Student: What surface does this 82-residue minibinder cover on its target, the terminase small subunit from unclassified Dolichocephalovirinae?

Target: MGLTYREFVARICADGEAEVSRAYTDPYKRAGALRGFSEARETVDADDLKGLLASARQDTRDAKRRAQDGGDEERLVALYWFARLRERQLEWVANVVSASRYNQRLPVIVPPTQSAWAKAAEILGKAP

Starting binder: GSKSLDEAFRNDPEYREFSRRFQALVTVFLSDFFRNNGLTDEEAEAAAAQVFKNPDDPGPLTPEEIAEAEAILAAKGLLNLV

Modelled complex:
């Protein structure tokens, strides 16, 4: 099936978004996870998503440092959770996009090379 | 400290529950998608596993988790549409 980049990302995000409220009772965790999916939906291609993920990783490092510097004060820890879950959702979506080799211009699933899949199966213990 | 924050994140029950559910949904979706493009079940599982290799990701999914994810996606009419 030939999904566009945006359709593919929207599909993954929709599945994740539906489960966020069920899993997270904490409002900062919930908001962070939803923000990550919402931002992923706004990206125009895989390179855009990669740049967004890099920014989110930096924001997480900054939020962690601020919480440390503030002696793990409750509000600063909550902002750390927001940043960390936002980053994790973006990372998962970026990994799925990379695995599927989808992009907006060339939504092509390339048949795996024998060596690539044999290596993956070997690492995971699936081959002999 | 800071190591405590990352450790609390990694071990957070809500994060782990969401991660396992999302991992199962994505695994089922990717497996179905790859199978429709000529991969074996083993090849599709291996490809999906590349997504969740981060040390903070939970361990292997159970058959029950996979079955639940299949039911969710099937109920939404999302399997075999890829």
């Amino acid at each position: 099936m030939g999904l566009t980049y945006r359709e593919f990302v929207a599909r993954i995000c929709a599945d994740g978004e539906a489960e966020v409220s069920r899993a997270y009772t904490d409002p900062y965790k919930r908001a962070g996870a939803l923000r990550g999916f919402s931002e992923a939906r706004e990206t125009v291609d895989a390179d855009d998503l990669k740049g967004l993920l890099a920014s989110a990783r930096q924001d997480t490092r900054d939020a962690k440092r601020r919480a440390q510097d503030g002696g793990d004060e409750e509000r600063l820890v909550a902002l750390y959770w927001f940043a960390r879950l936002r980053e994790r959702q973006l990372e998962w979506v970026a990994n799925v996009v990379s695995a599927s080799r989808y992009n907006q211009r060339l939504p092509v699933i390339v048949p795996p090379t024998q060596s690539a899949w044999a290596k993956a199966a070997e690492i995971l213990g699936k081959a002999p | 400290g800071s190591k405590s924050l990352d450790e609390a994140f990694r071990n957070d029950p809500e994060y782990r529950e969401f991660s396992r559910r999302f991992q199962a949904l994505v695994t089922v979706f990717l497996s179905d998608f790859f199978r429709n493009n000529g991969l074996t079940d083993e090849e599709a599982e291996a490809a999906a596993a590349q997504v969740f290799k981060n040390p903070d990701d939970p361990g292997p999914l159970t058959p029950e988790e996979i079955a639940e994810a299949e039911a969710i996606l099937a109920a939404k009419g999302l399997l075999n549409l890829v």

Tutor: A mostly helical face, where the target's nonpolar I12, F37, W81, L85 and W92 lie among charged residues such as R11, D15, K29 and R88. Structures and effects on binding alike are computed, not measured. Each trial is compared with the current lead, initially the starting binder.

Student: Does the F9→E, E14→D variant match, exceed or trail the current lead?

Tutor: It trails far behind in predicted binding. In helix 1, F9 nestles against target W81, R84, L85 and R88; in helix 2, E14 bonds with target T25 and K29. The variant cannot be placed confidently. Charging a packed position and shortening the acid could both contribute.

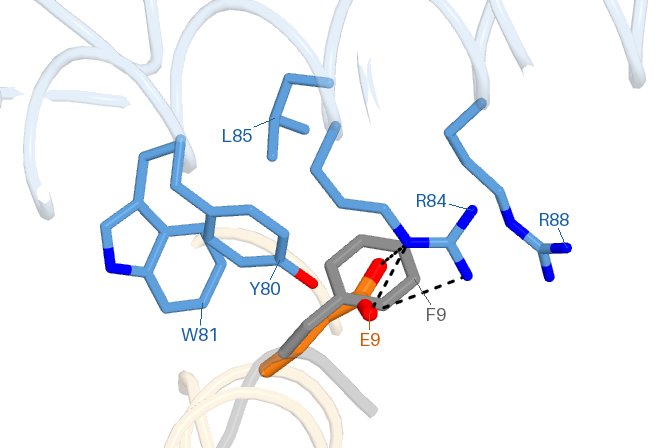
F9→E near target W81, R84, L85 and R88, with the old side chain gray, the new orange and target residues blue. Throughout, dashed lines are the polar contacts of just the one model drawn; the text goes by what most predictions agree on, which may be fewer bonds.

Student: Would you expect A8→D with L78→D to help engagement?

Tutor: No, predicted engagement seems unaffected. Position 8 grazes target W81 either way. Loop residue 78 trades packing and a backbone hydrogen bond with target R11 for a salt bridge, perhaps offset by repulsion from target D15.

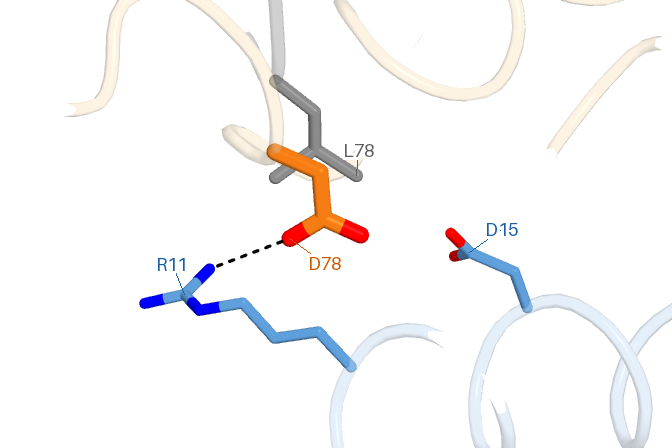
L78→D beside target R11 and D15.

Student: Do Y15→W, F29→L and D57→Y push affinity up or down?

Tutor: Down, by prediction. In helix 2, W15 keeps its packing but loses the hydrogen bond to target R88, while L29 loses hold of target F8, I12 and R11. Loop residue 57 exchanges its salt bridge with target R88 for a hydrogen bond to E91. Any of these might be responsible.

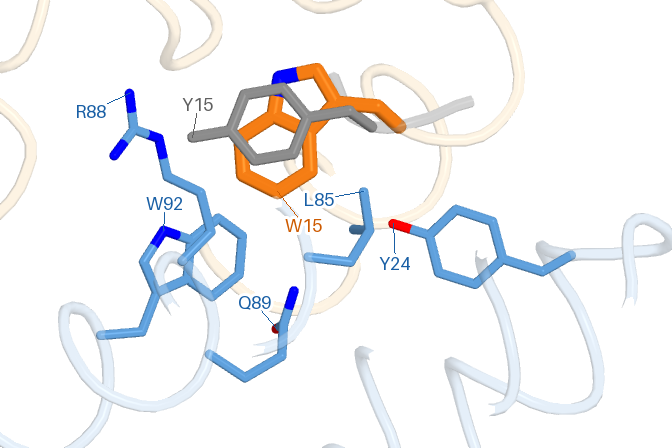
Y15→W near target L85, R88 and W92.

Student: What happens to binding with D6→L, L73→V and L81→V?

Tutor: It is predicted to deteriorate. In helix 1, D6 forms salt bridges with target K64 and R84 and a hydrogen bond with Y80, none of which leucine can supply. That seems the likeliest cause, since binder positions 73 and 81 make little or no contact.

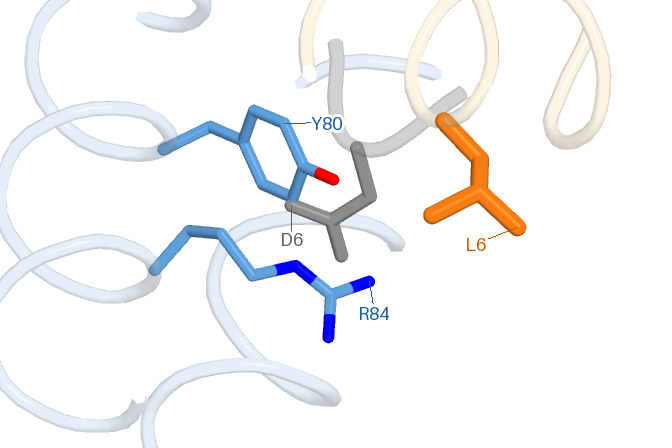
D6→L near target Y80 and R84, with the old binder overlaid on the new pose.

Student: Does D12→N with L78→D retain the current lead's binding?

Tutor: It roughly retains it in the model. Loop residue 12 still rests on target W81, but both it and binder E14 lose their salt bridges to target K29. D78 again pairs with target R11.

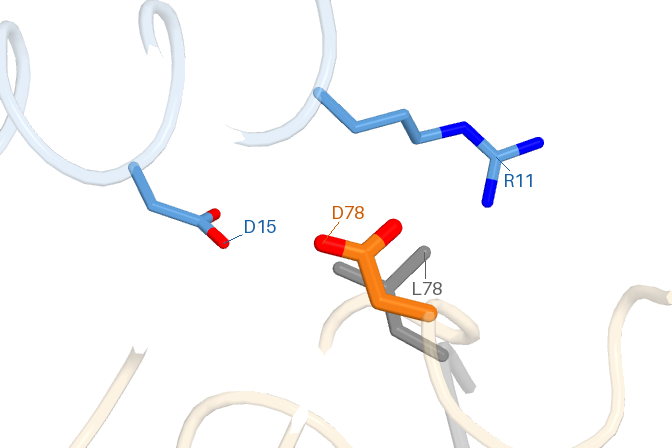
L78→D with target R11 and D15.

Student: Should E43→M with L78→D help the binder engage?

Tutor: No, modelled engagement hardly changes. In helix 3, E43 has no stable contact and methionine only brushes target A120. D78 repeats its pairing with target R11, still close to the like-charged D15.

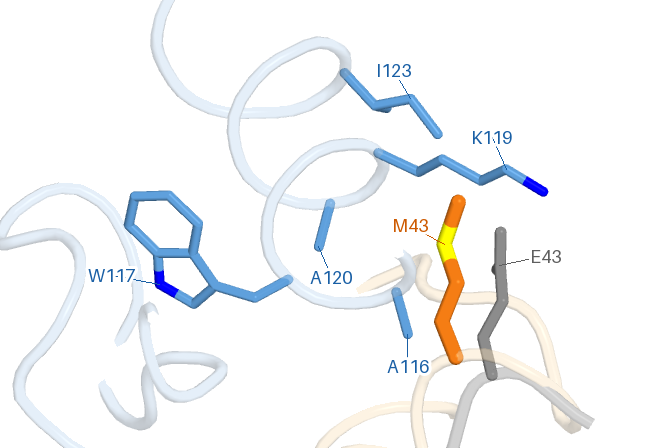
E43→M near target A116, K119 and A120.

Student: Which way do Y15→Q, L30→W and F33→Y move affinity?

Tutor: Down, the predictions say. Q15 keeps the hydrogen bond to target R88 but loses the ring's packing against L85, R88 and W92, suggesting the bond alone is insufficient. Further along helix 2, however, position 30 also moves from target V96 to F8, and Y33 skims target G2.

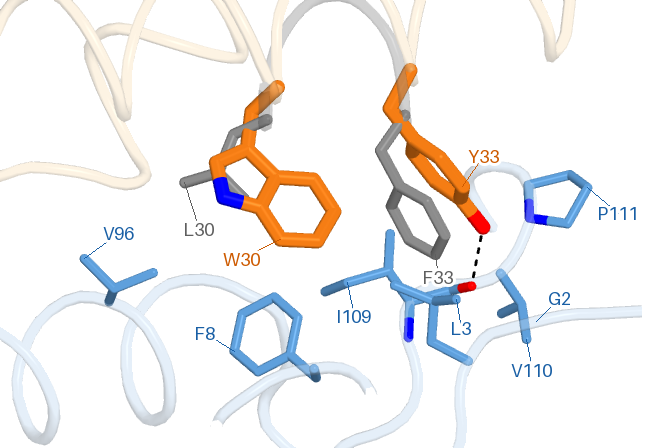
F33→Y and L30→W near target G2, F8 and V96.

Student: How does binding fare with F9→I and A47→E?

Tutor: It is expected to weaken. I9 keeps target W81, R84 and L85 but misses R88, so the ring's reach may matter. In helix 3, E47 gains a salt bridge to target R101, and the binder shifts, leaving the cause uncertain.

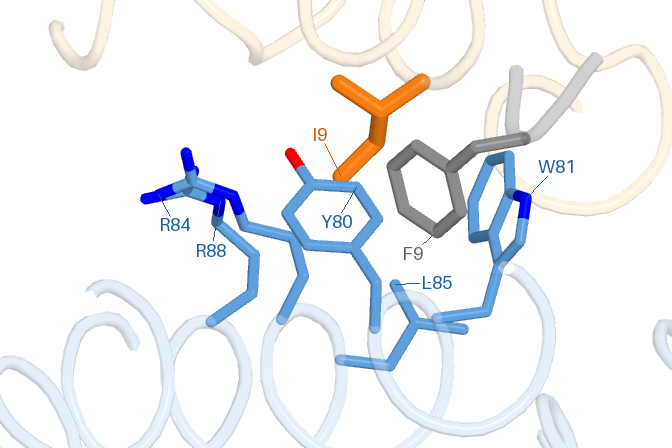
F9→I among target W81, R84, L85 and R88.

Student: Does the G1→H, F9→W, F22→A variant exceed the current lead or fall short?

Tutor: Its predicted binding falls far short. In helix 2, F22 touches target I12, G16, F37 and W92; alanine keeps only W92, which binder Y15, F18 and S19 lose. W9 trades target L85 for Y80, and H1 grazes target Q68. A cavity at position 22 is a plausible cause, though not isolated.

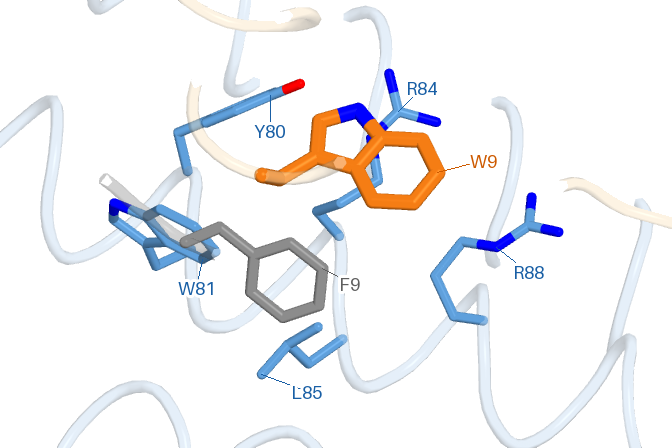
F9→W among target Y80, W81, R84, L85 and R88.

Student: Would E14→Q, F18→Y and L81→S help engagement?

Tutor: No, they are predicted to hinder it. Q14 loses the salt bridge to target K29 and the bond to T25's backbone. In helix 2, Y18 keeps its packing and adds a hydrogen bond to target Q89, though burying a hydroxyl may carry a cost. Binder position 81 remains without stable contact.

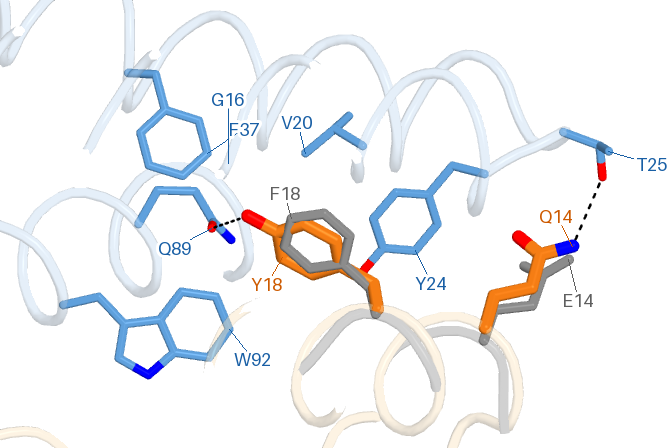
F18→Y and E14→Q near target Y24, T25, Q89 and W92, with the old binder overlaid on the new pose.

Student: I'd welcome your opinion on whether K3→Y, F29→R and L78→D push affinity up or down.

Tutor: Up, by prediction, so this becomes the current lead. F29 lay against target F8, R11 and I12; R29 forms a salt bridge with target D15, despite nearby R11. D78 pairs with that R11, binder K76 with D15, and position 3 makes no lasting contact. Earlier variants carrying D78 stay level, so R29 may complete a charge network, but no swap is isolated.

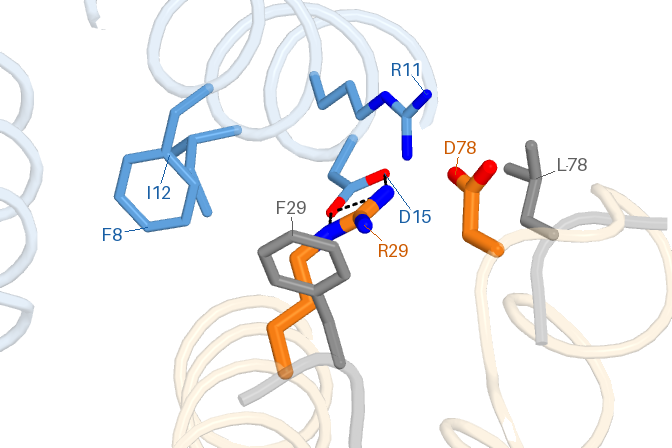
F29→R and L78→D beside target F8, R11, I12 and D15.

Student: What happens when the binder also carries S19→T and S31→R?

Tutor: Predicted binding improves, and both helix 2 swaps join the current lead. Position 19 still lies against target W92, where threonine's extra methyl may fit more snugly. Neither S31 nor R31 holds a target contact, so the contacts explain little of the gain.

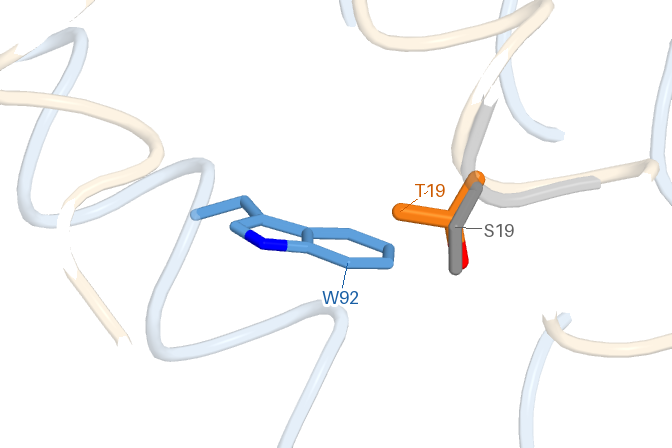
S19→T against target W92.

Student: Does I72→T with K76→Y match, exceed or trail that binding?

Tutor: It trails in the model. In helix 4, K76's salt bridge to target D15 gives way to a glancing tyrosine contact, and position 72 loses its light touch on target E19 and R22. The lost charge pair seems the likelier cause.

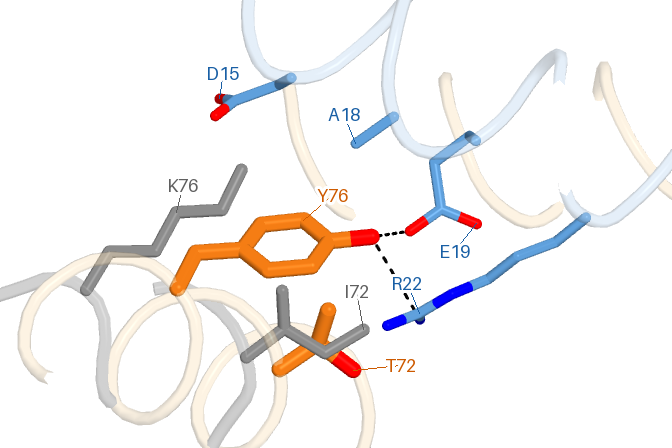
K76→Y and I72→T near target D15, E19 and R22.

Student: Would you expect L39→G with I72→V to help?

Tutor: No, predicted engagement stays about level. Loop residue 39 lets go of target N103, and position 72 loses its faint contacts. These look dispensable, although a new salt bridge from binder D56 to target R88 may compensate. Neither swap is kept.

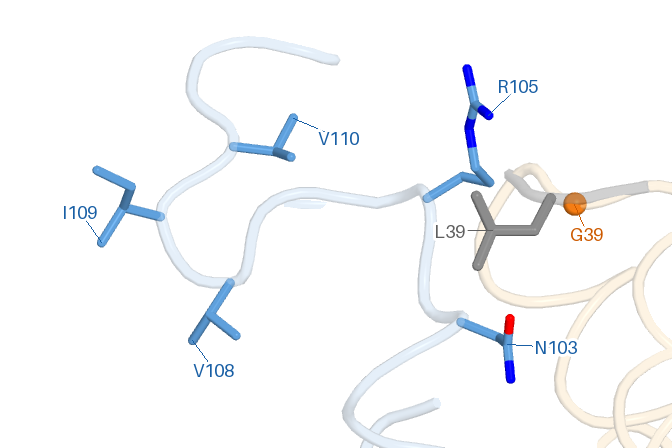
L39→G near target N103, V108 and I109.

Student: Do R29→Y and I72→V raise or lower affinity?

Tutor: They lower computed affinity. Y29 touches target R11 and I12 but loses F8 and the salt bridge to D15. Since I72→V appears tolerated in the previous trial, losing the arginine probably matters more.

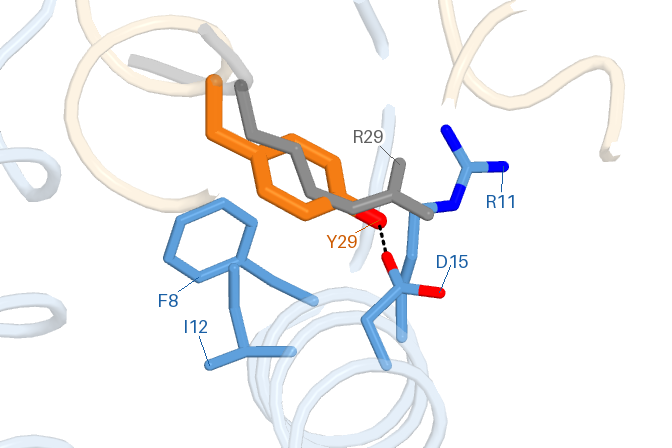
R29→Y beside target F8, R11, I12 and D15.

Student: What becomes of binding with E14→R, F18→A and F33→H?

Tutor: It is predicted to deteriorate. F18 spans target G16, E19, V20, A23, Y24, F37 and W92, whereas alanine reaches only E19. R14 loses the bonds to target T25 and K29, and position 33 moves from target F8 to M1 and S100. Lost packing and lost charge pairing may both contribute.

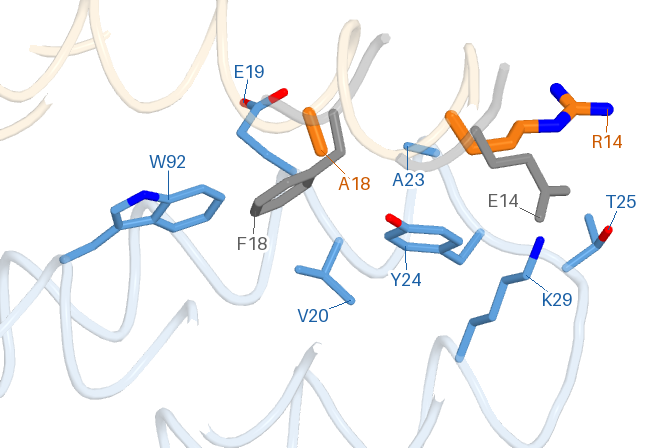
F18→A and E14→R near target E19, Y24, T25, K29 and W92.

Student: Which design comes out best overall?

Tutor: The predictions favor the one carrying K3→Y, S19→T, F29→R, S31→R and L78→D.

Its sequence: GSYSLDEAFRNDPEYREFTRRFQALVTVRLRDFFRNNGLTDEEAEAAAAQVFKNPDDPGPLTPEEIAEAEAILAAKGDLNLV

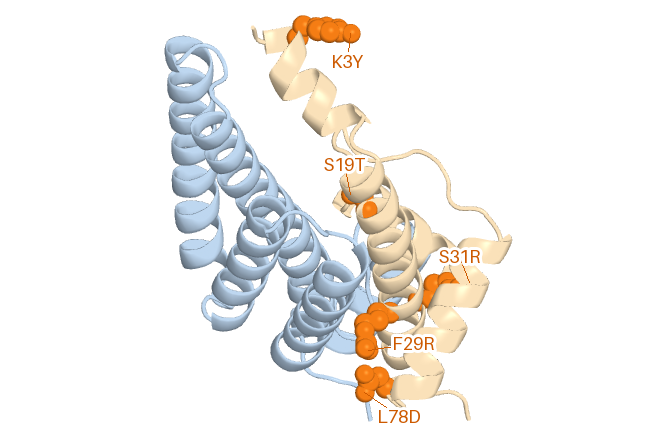
The final complex, with the target pale blue, the binder pale orange and side chains that differ from the start as orange spheres.

Student: So what does this target want from a binder?

Tutor: The predictions favor an aromatic core: binder F9 against target W81 and L85, F18 and F22 against target F37 and W92, and Y15 both packing and hydrogen bonding with target R88. Binder T19 fits beside target W92.

Around that core they favor complementary charges: acids at binder 6, 14 and 57 facing target K64 and R84, K29, and R88 respectively, plus binder R29 and K76 at target D15, and binder D78 at target R11.

They disfavor variants that shrink or charge the core rings, or replace the charges at binder 6, 29 or 76 with uncharged side chains. Because the swaps come in groups, each single-position preference remains an inference.